The target is a bacterial thymidylate kinase: MVFVFEGIDGTGKTTLSKMVFSYYSSLFPGRVFWFSEPSETGLGKKLRDILKYSDFNLNIFEQVLLFDADRSYFVRNVLLPVMREDNIVIVDRSFISTYAYQILNVEDESLRRLLIDVTEFSTNGVFFDVVLFFDCEVEISLGRRKEKDNFESQGFDFLNRVRENYKQFLLSGHRKIGRVVNIDASKSLEEVYEGVIKVFREFVGDVG

The starting antibody Fv, numbered sequentially along each chain, is: VH: EVQLQQSGPELVKPGASVKMSCKASGYTFGFFKIHWVKQKPGQGLEWIGYIMPRKGSTKYNEKFKGKATLTSDKSSSTAYMELSSLTSEDSAVYYCARGYTMKYWGQGTLVTVSA VL: DIVMTQSPATLSVTPGDRVSLSCRASQSIVKMLHWYRQKSHESPRLLIKYAYALMSGIPSRFSGSGSGSDFTLSINSVEPEDVGVYYCQNSYTYPLTFGSGTKLEIK

Folding the sequences together gives this model.
Amino acid sequence: MVFVFEGIDGTGKTTLSKMVFSYYSSLFPGRVFWFSEPSETGLGKKLRDILKYSDFNLNIFEQVLLFDADRSYFVRNVLLPVMREDNIVIVDRSFISTYAYQILNVEDESLRRLLIDVTEFSTNGVFFDVVLFFDCEVEISLGRRKEKDNFESQGFDFLNRVRENYKQFLLSGHRKIGRVVNIDASKSLEEVYEGVIKVFREFVGDVG
Amino acid sequence: EVQLQQSGPELVKPGASVKMSCKASGYTFGFFKIHWVKQKPGQGLEWIGYIMPRKGSTKYNEKFKGKATLTSDKSSSTAYMELSSLTSEDSAVYYCARGYTMKYWGQGTLVTVSA
Amino acid sequence: DIVMTQSPATLSVTPGDRVSLSCRASQSIVKMLHWYRQKSHESPRLLIKYAYALMSGIPSRFSGSGSGSDFTLSINSVEPEDVGVYYCQNSYTYPLTFGSGTKLEIK
């Protein structure tokens, strides 16, 4: 069972994914896995440095290729080997992030098609049983973020577009996605956590 | 390999009860729901309900409330269904199936209700 | 309860034909639809989950499409082993419900 946590930063997504990981790891020792993208692989760490911490002015095409390279490596070497039916696999961001942050902002239709095809190949053999979309008003998410990045100065309009891109993409459906669940991230951490656990209980037996 | 092994065929009288079993192997029994599905001869599939074996919690199709009772035994990795107050309408093959998407199915238990 | 309507009831084909089986839900189920095939004297077998996702071990000639309330299972070149009854199933809400089935036969 693969559960993917998606949404803009400041929605509590990463914190909640780790809380859920800890909870289920106590119930099913050795059967629960947590990953994030960009990946923690040796390749993924180098690519994260290039994407997040370099002063390279990468365009959307270059960003997508780098994210997809990491994703393809991570999927083949890390994700697929643990993607067993009775494992709980939690992934903090995946290809849906690349659609929301990059691909759906591309106006040229030929380029968009190319990037879609490349991104589709980056997840060959993967099926995401559940996508949890953490949603709230951008003002709320900006107020919660501890780190400021280049997106905060242009951030409201850009992040609002990303939020709408998520909604558009997830509403239309995708071959590699099962159930999509909208999580109201404006609620308290405890309330959102209980909502997330309720979602997991639909798919994983009696857990308490 | 995942297997669901069901109990053999049952011939029962109207008004009686019958209890059938579904023994699971090849996975952690409490991890997945066990669904039960009815199929009358030459007809389609009807969902009866599920049991969550770890805590024994159940969900029933309203059509089968009072007719079917779902239980489980963790020590034997076995799910059970009991049908009560049998009539000819209960003559069918009954399947158990595992998981949210019902990927794995038992071979079925034929129940025949005959006077 | 969500009513699942399948058509046609029976489909008689020649090996190599392209076929399409229709399934309609009485309300939108987004893509929470699964397809099963049941061969004579066998248990149902899950072919496609969530309208599109082909199960491991199912030949690539099978595909699924649709969303909302209208769904299609396609076989692009029917083989004799594909005979059986095909069921669609709602998984959007309880109770889980099945269509009445489409019987696929070889002429």

All structures and binding outcomes here are computed predictions, with no affinity measurements behind them.

Trial 1. Is VH F31R predicted to weaken or strengthen binding?

Result: It weakens it greatly, leaving no reliable pose. In CDR-H1, F31 rests against target F28, D86, I88 and V204, and its backbone hydrogen-bonds to G205. Arginine probably suits this largely nonpolar patch poorly.

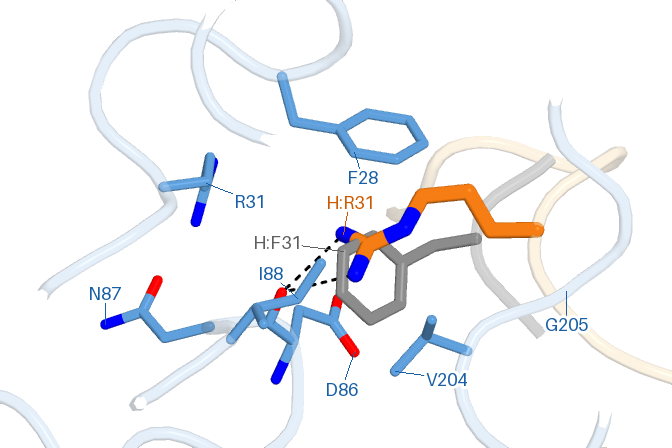
VH F31R near target F28, I88 and V204, with the old side chain gray, the new one orange and target residues blue. Throughout, dashed lines are the polar contacts of just the one model drawn; the description keeps to bonds found in a majority of the models.

Trial 2. If we swap in VL Y92F+Y94I, does the modelled binder hold on any differently?

Result: Yes, it loses hold badly, with no dependable pose. In CDR-L3, Y92 only grazes target R179, while Y94 hydrogen-bonds to E202. Isoleucine cannot make that bond, a plausible cause, though neither mutation is tested alone.

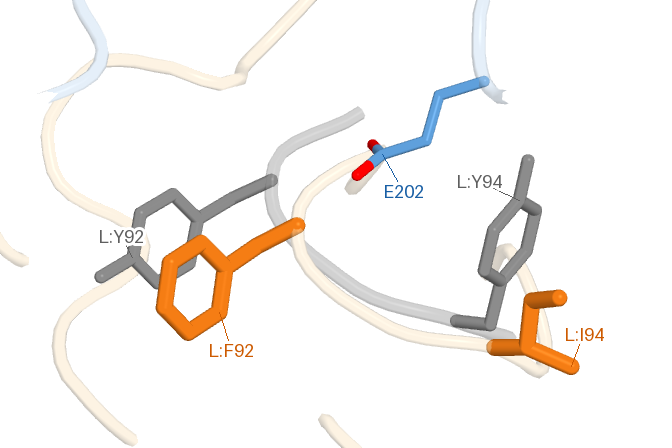
VL Y92F+Y94I near target E202.

Trial 3. In the model, does VH R98Y tighten or loosen the complex?

Result: It loosens it sharply, and the binder cannot be placed reliably. R98 in CDR-H3 forms a salt bridge with target E85. Tyrosine is neutral, so the lost charge pairing probably matters.

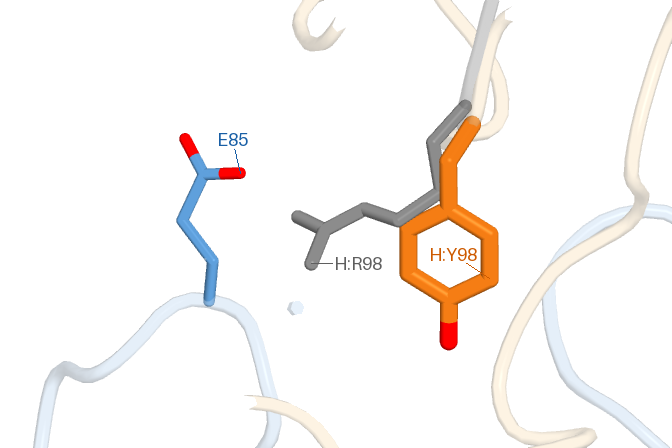
VH R98Y near target E85.

Trial 4. After VH R54T, does predicted binding go down?

Result: No, it goes up, and this variant becomes the parent sequence. R54 in CDR-H2 brushes target L27, F28, D206 and V207, whereas the shorter threonine brushes only D206. These faint contacts do not explain the gain.

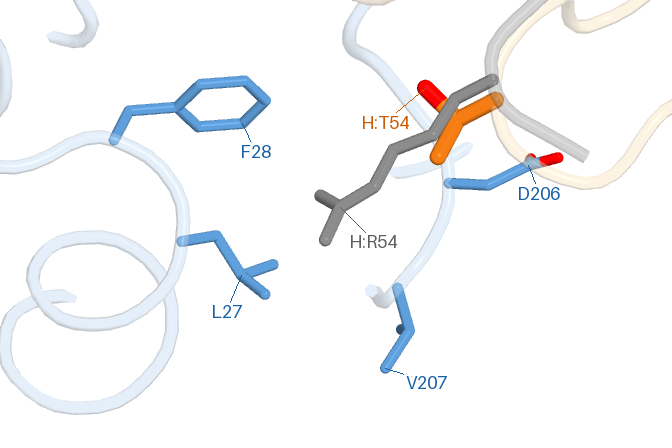
VH R54T near target L27, F28, D206 and V207.

Trial 5. Is VH F31M expected to weaken or strengthen binding?

Result: It weakens it, so the parent sequence stays. Methionine keeps target F28, I88 and the G205 backbone bond but gives up R31, D86 and V204. Elsewhere, VH K33 loses its salt bridge to target E202, while VL K49 gains one to D129. Reduced packing may contribute in this background.

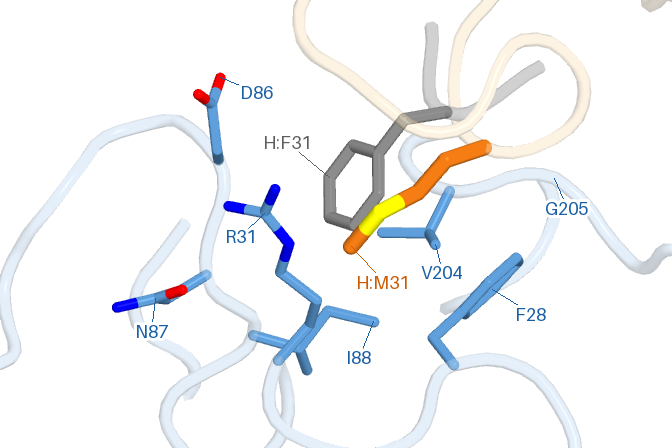
VH F31M near target F28, D86, I88 and V204.

Trial 6. With VH F31Y+M52W, does the modelled grip change?

Result: Yes, it is far poorer, and no convincing pose emerges. Tyrosine adds a hydroxyl beside target F28 and I88, and tryptophan adds bulk where M52 in CDR-H2 meets G205 and D206. Either could crowd the interface.

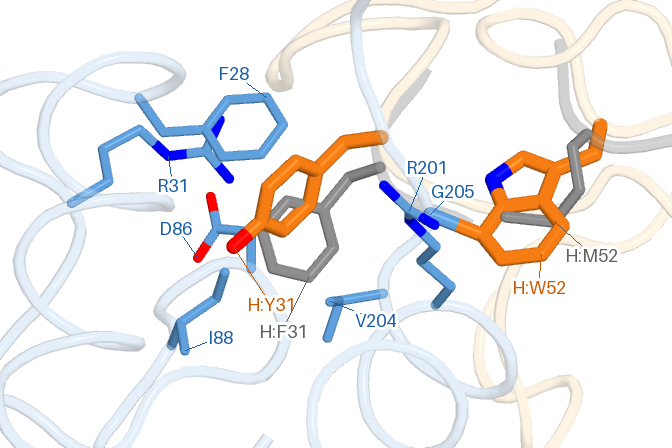
VH F31Y+M52W near target F28, I88, V204 and G205.

Trial 7. Does VH F31Y+Y100F tighten or loosen the computed complex?

Result: It loosens it severely, leaving the pose uncertain. Y100 in CDR-H3 lies against target F203, a contact phenylalanine could in principle keep. Suspicion falls on F31Y, shared with the previous trial, but the loss of Y100's hydroxyl may also count.

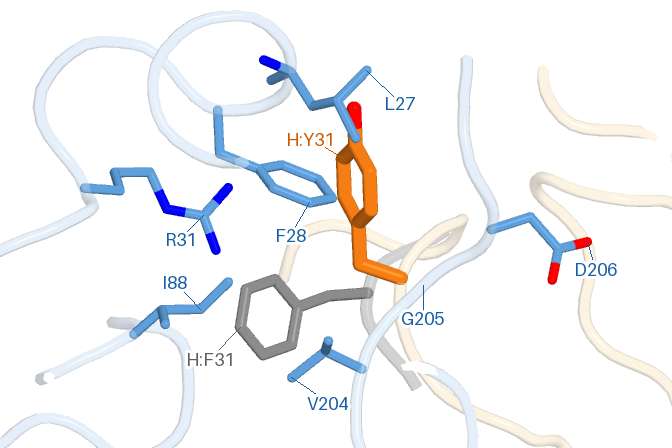
VH F31Y, overlaid on the parent's pose, near target F28, I88 and V204.

Trial 8. Does predicted binding fall after VH F32K+M52H?

Result: Yes, steeply, with no trustworthy pose. F32 in CDR-H1 sits against target M1, E85 and D86, and M52 against G205 and D206. Although lysine might pair with those acids, it sacrifices the ring's broad surface, and histidine is stiffer and more polar than methionine. Either change could be responsible.

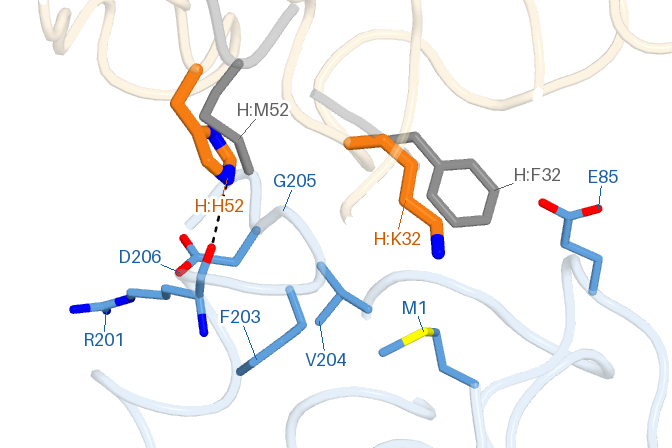
VH F32K+M52H near target M1, E85, G205 and D206.

Trial 9. Is binding predicted to be weaker or stronger with VH G30T + VL M32Q?

Result: Stronger, and both mutations enter the parent sequence. VH position 30 stays marginal, skimming target F28 and G205 instead of G205 and D206. In CDR-L1, Q32 touches target R179 as methionine did, and its polar amide may suit that charged neighbor better. VH T54 also gains contact with target G205. Neither mutation can be credited alone.

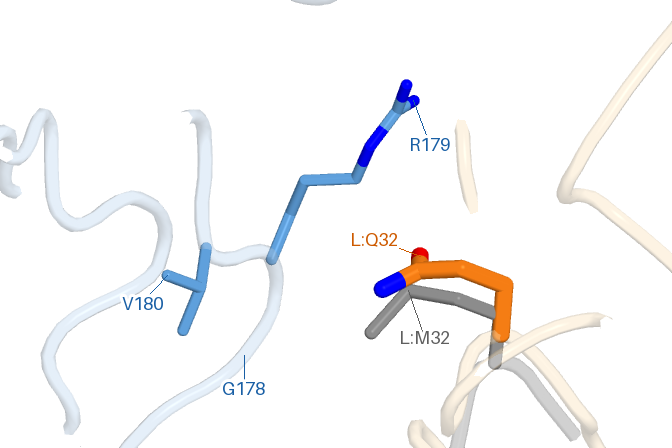
VL M32Q near target G178, R179 and V180.

Trial 10. If we swap in VH T28P+M52A, does the predicted hold differ?

Result: Yes, it improves, and the pair is carried forward. P28 in CDR-H1 gives up a hydrogen bond to target R31 but still touches it and adds D86. A52 keeps target G205 and adds V207. VH T54 gains a backbone bond to target G205, and VH K33 trades its E202 salt bridge for a bond to the R201 backbone. Proline may stiffen its loop and alanine may allow a closer approach, but their effects are not separated.

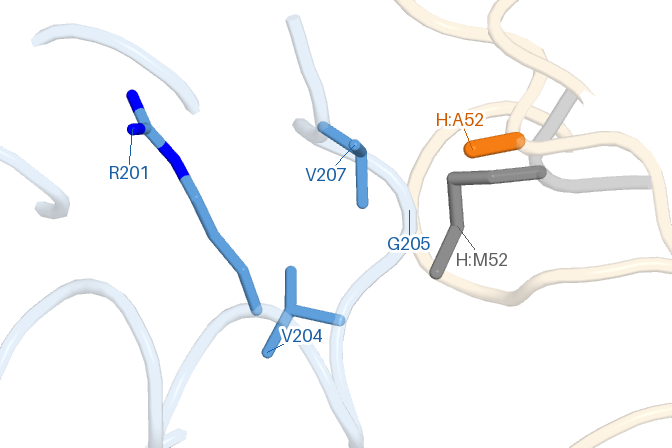
VH M52A near target R201, V204, G205 and V207.

Trial 11. In the model, does VH F31M + VL Y52N tighten or loosen the complex?

Result: It tightens it, giving a new parent sequence. VH M31 keeps target F28, I88 and the G205 bond, gains R31, and drops M1, D86 and N87. In CDR-L2, N52 hydrogen-bonds to the backbone of target R175, where tyrosine bonded to that of H174. New salt bridges join VH R98 to target D86 and VL K49 to target E85. Since F31M alone hurt earlier, the gain may come from Y52N or depend on the changed background.

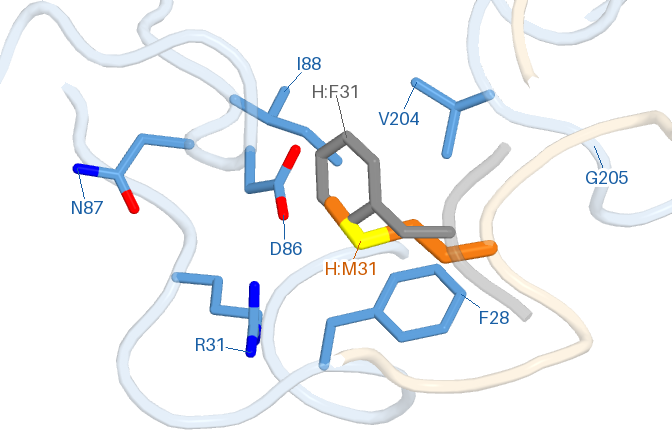
VH F31M near target F28, R31, I88 and G205.

Trial 12. After VH Y100R + VL K31W, does expected binding go down?

Result: Yes, a long way. Y100 hydrogen-bonds to target R179 and lies against F203; arginine loses both and brings a positive charge close to R179. In CDR-L1, K31 bonds to the target backbone at H174 and I177, while tryptophan bonds at I177 and G178 and touches G173 and V180. Repulsion is the likelier cause, though it is not isolated.

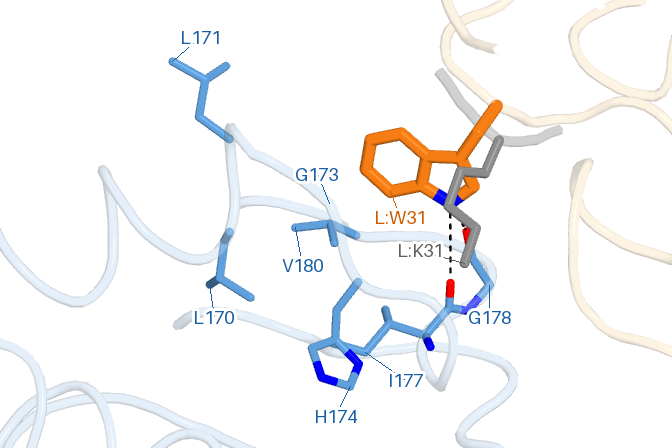
VL K31W near target G173, H174, I177, G178 and V180.

Trial 13. Is VH Y27R+A52V predicted to weaken or strengthen binding?

Result: It weakens it greatly. Y27 in CDR-H1 scarcely reaches target R31 and D86. Arginine forms a salt bridge with D86 but sits near the positive R31 and R84, and VH R98 loses its own bridge to D86. V52 touches target G205, where alanine now has no steady contact. Repulsion and competition for D86 may outweigh these gains, and valine's extra bulk could contribute.

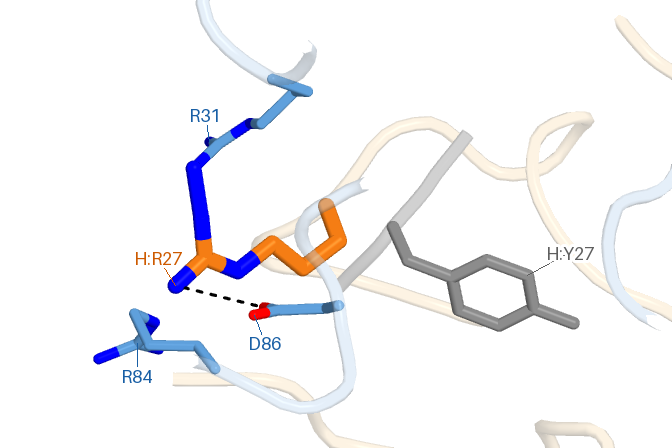
VH Y27R near target R31, R84 and D86.

Trial 14. With VH G26E + VL Y50E, does the modelled binder hold on differently?

Result: Yes, far less well, and no clear pose remains. G26 in CDR-H1 only skims target R31, whereas Y50 in CDR-L2 rests on target F127 and G178. Replacing that ring with an acid near D129 is plausibly costly, though losing glycine's flexibility may matter too.

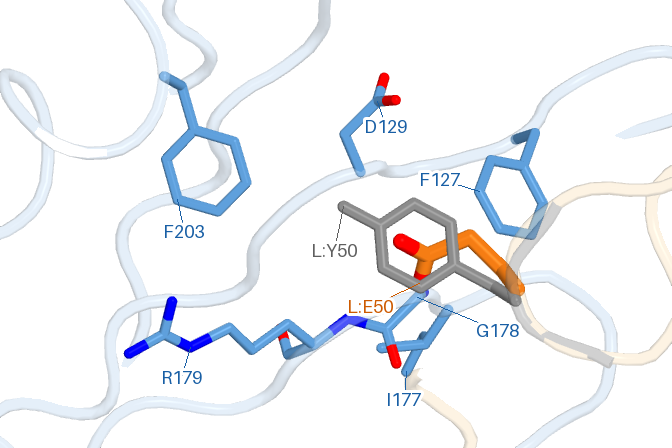
VL Y50E, overlaid on the parent's pose, near target F127, D129 and G178.

The best design overall comes from trial 11 and carries VH T28P+G30T+F31M+M52A+R54T and VL M32Q+Y52N. It is predicted to bind far better than the start, with a confidently modelled interface: VH: EVQLQQSGPELVKPGASVKMSCKASGYPFTMFKIHWVKQKPGQGLEWIGYIAPTKGSTKYNEKFKGKATLTSDKSSSTAYMELSSLTSEDSAVYYCARGYTMKYWGQGTLVTVSA VL: DIVMTQSPATLSVTPGDRVSLSCRASQSIVKQLHWYRQKSHESPRLLIKYANALMSGIPSRFSGSGSGSDFTLSINSVEPEDVGVYYCQNSYTYPLTFGSGTKLEIK

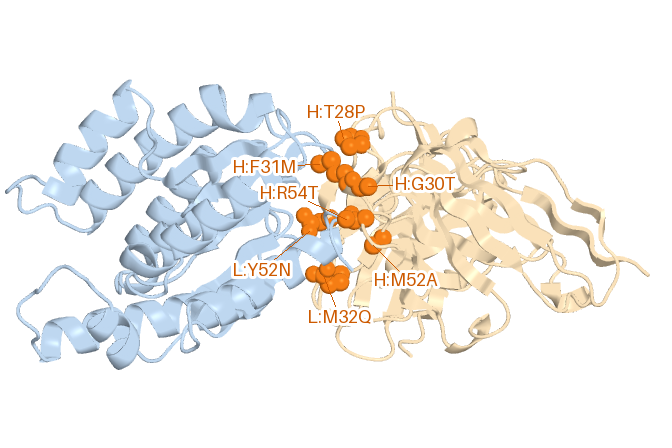
The final complex, with the target pale blue, the binder pale orange and the mutated side chains as orange spheres.

The predictions favor nonpolar packing combined with well-placed charges. VH 31 suits phenylalanine or, depending on background, methionine against target F28 and I88. Aromatic rings at VH F32, VH Y100 and VL Y50 cover target M1, F203 and F127 respectively. Positive side chains at VH R98 and framework residue VL K49 pair with the target's acidic E85, D86 and D129. Polar side chains at VH K33, VH T54, VL K31 and VL N52 reach exposed target backbone. In CDR-H2, threonine is favored over arginine at VH 54, and alanine appears suitable at VH 52.

The predictions argue against arginine at VH 31 and against removing the charge at VH 98. More tentatively, since these mutations come in pairs, they disfavor tyrosine at VH 31, large rings at VH 52, a nonpolar residue at VL 94, loss of the packing aromatics, and new positive charges beside target R31, R84 or R179.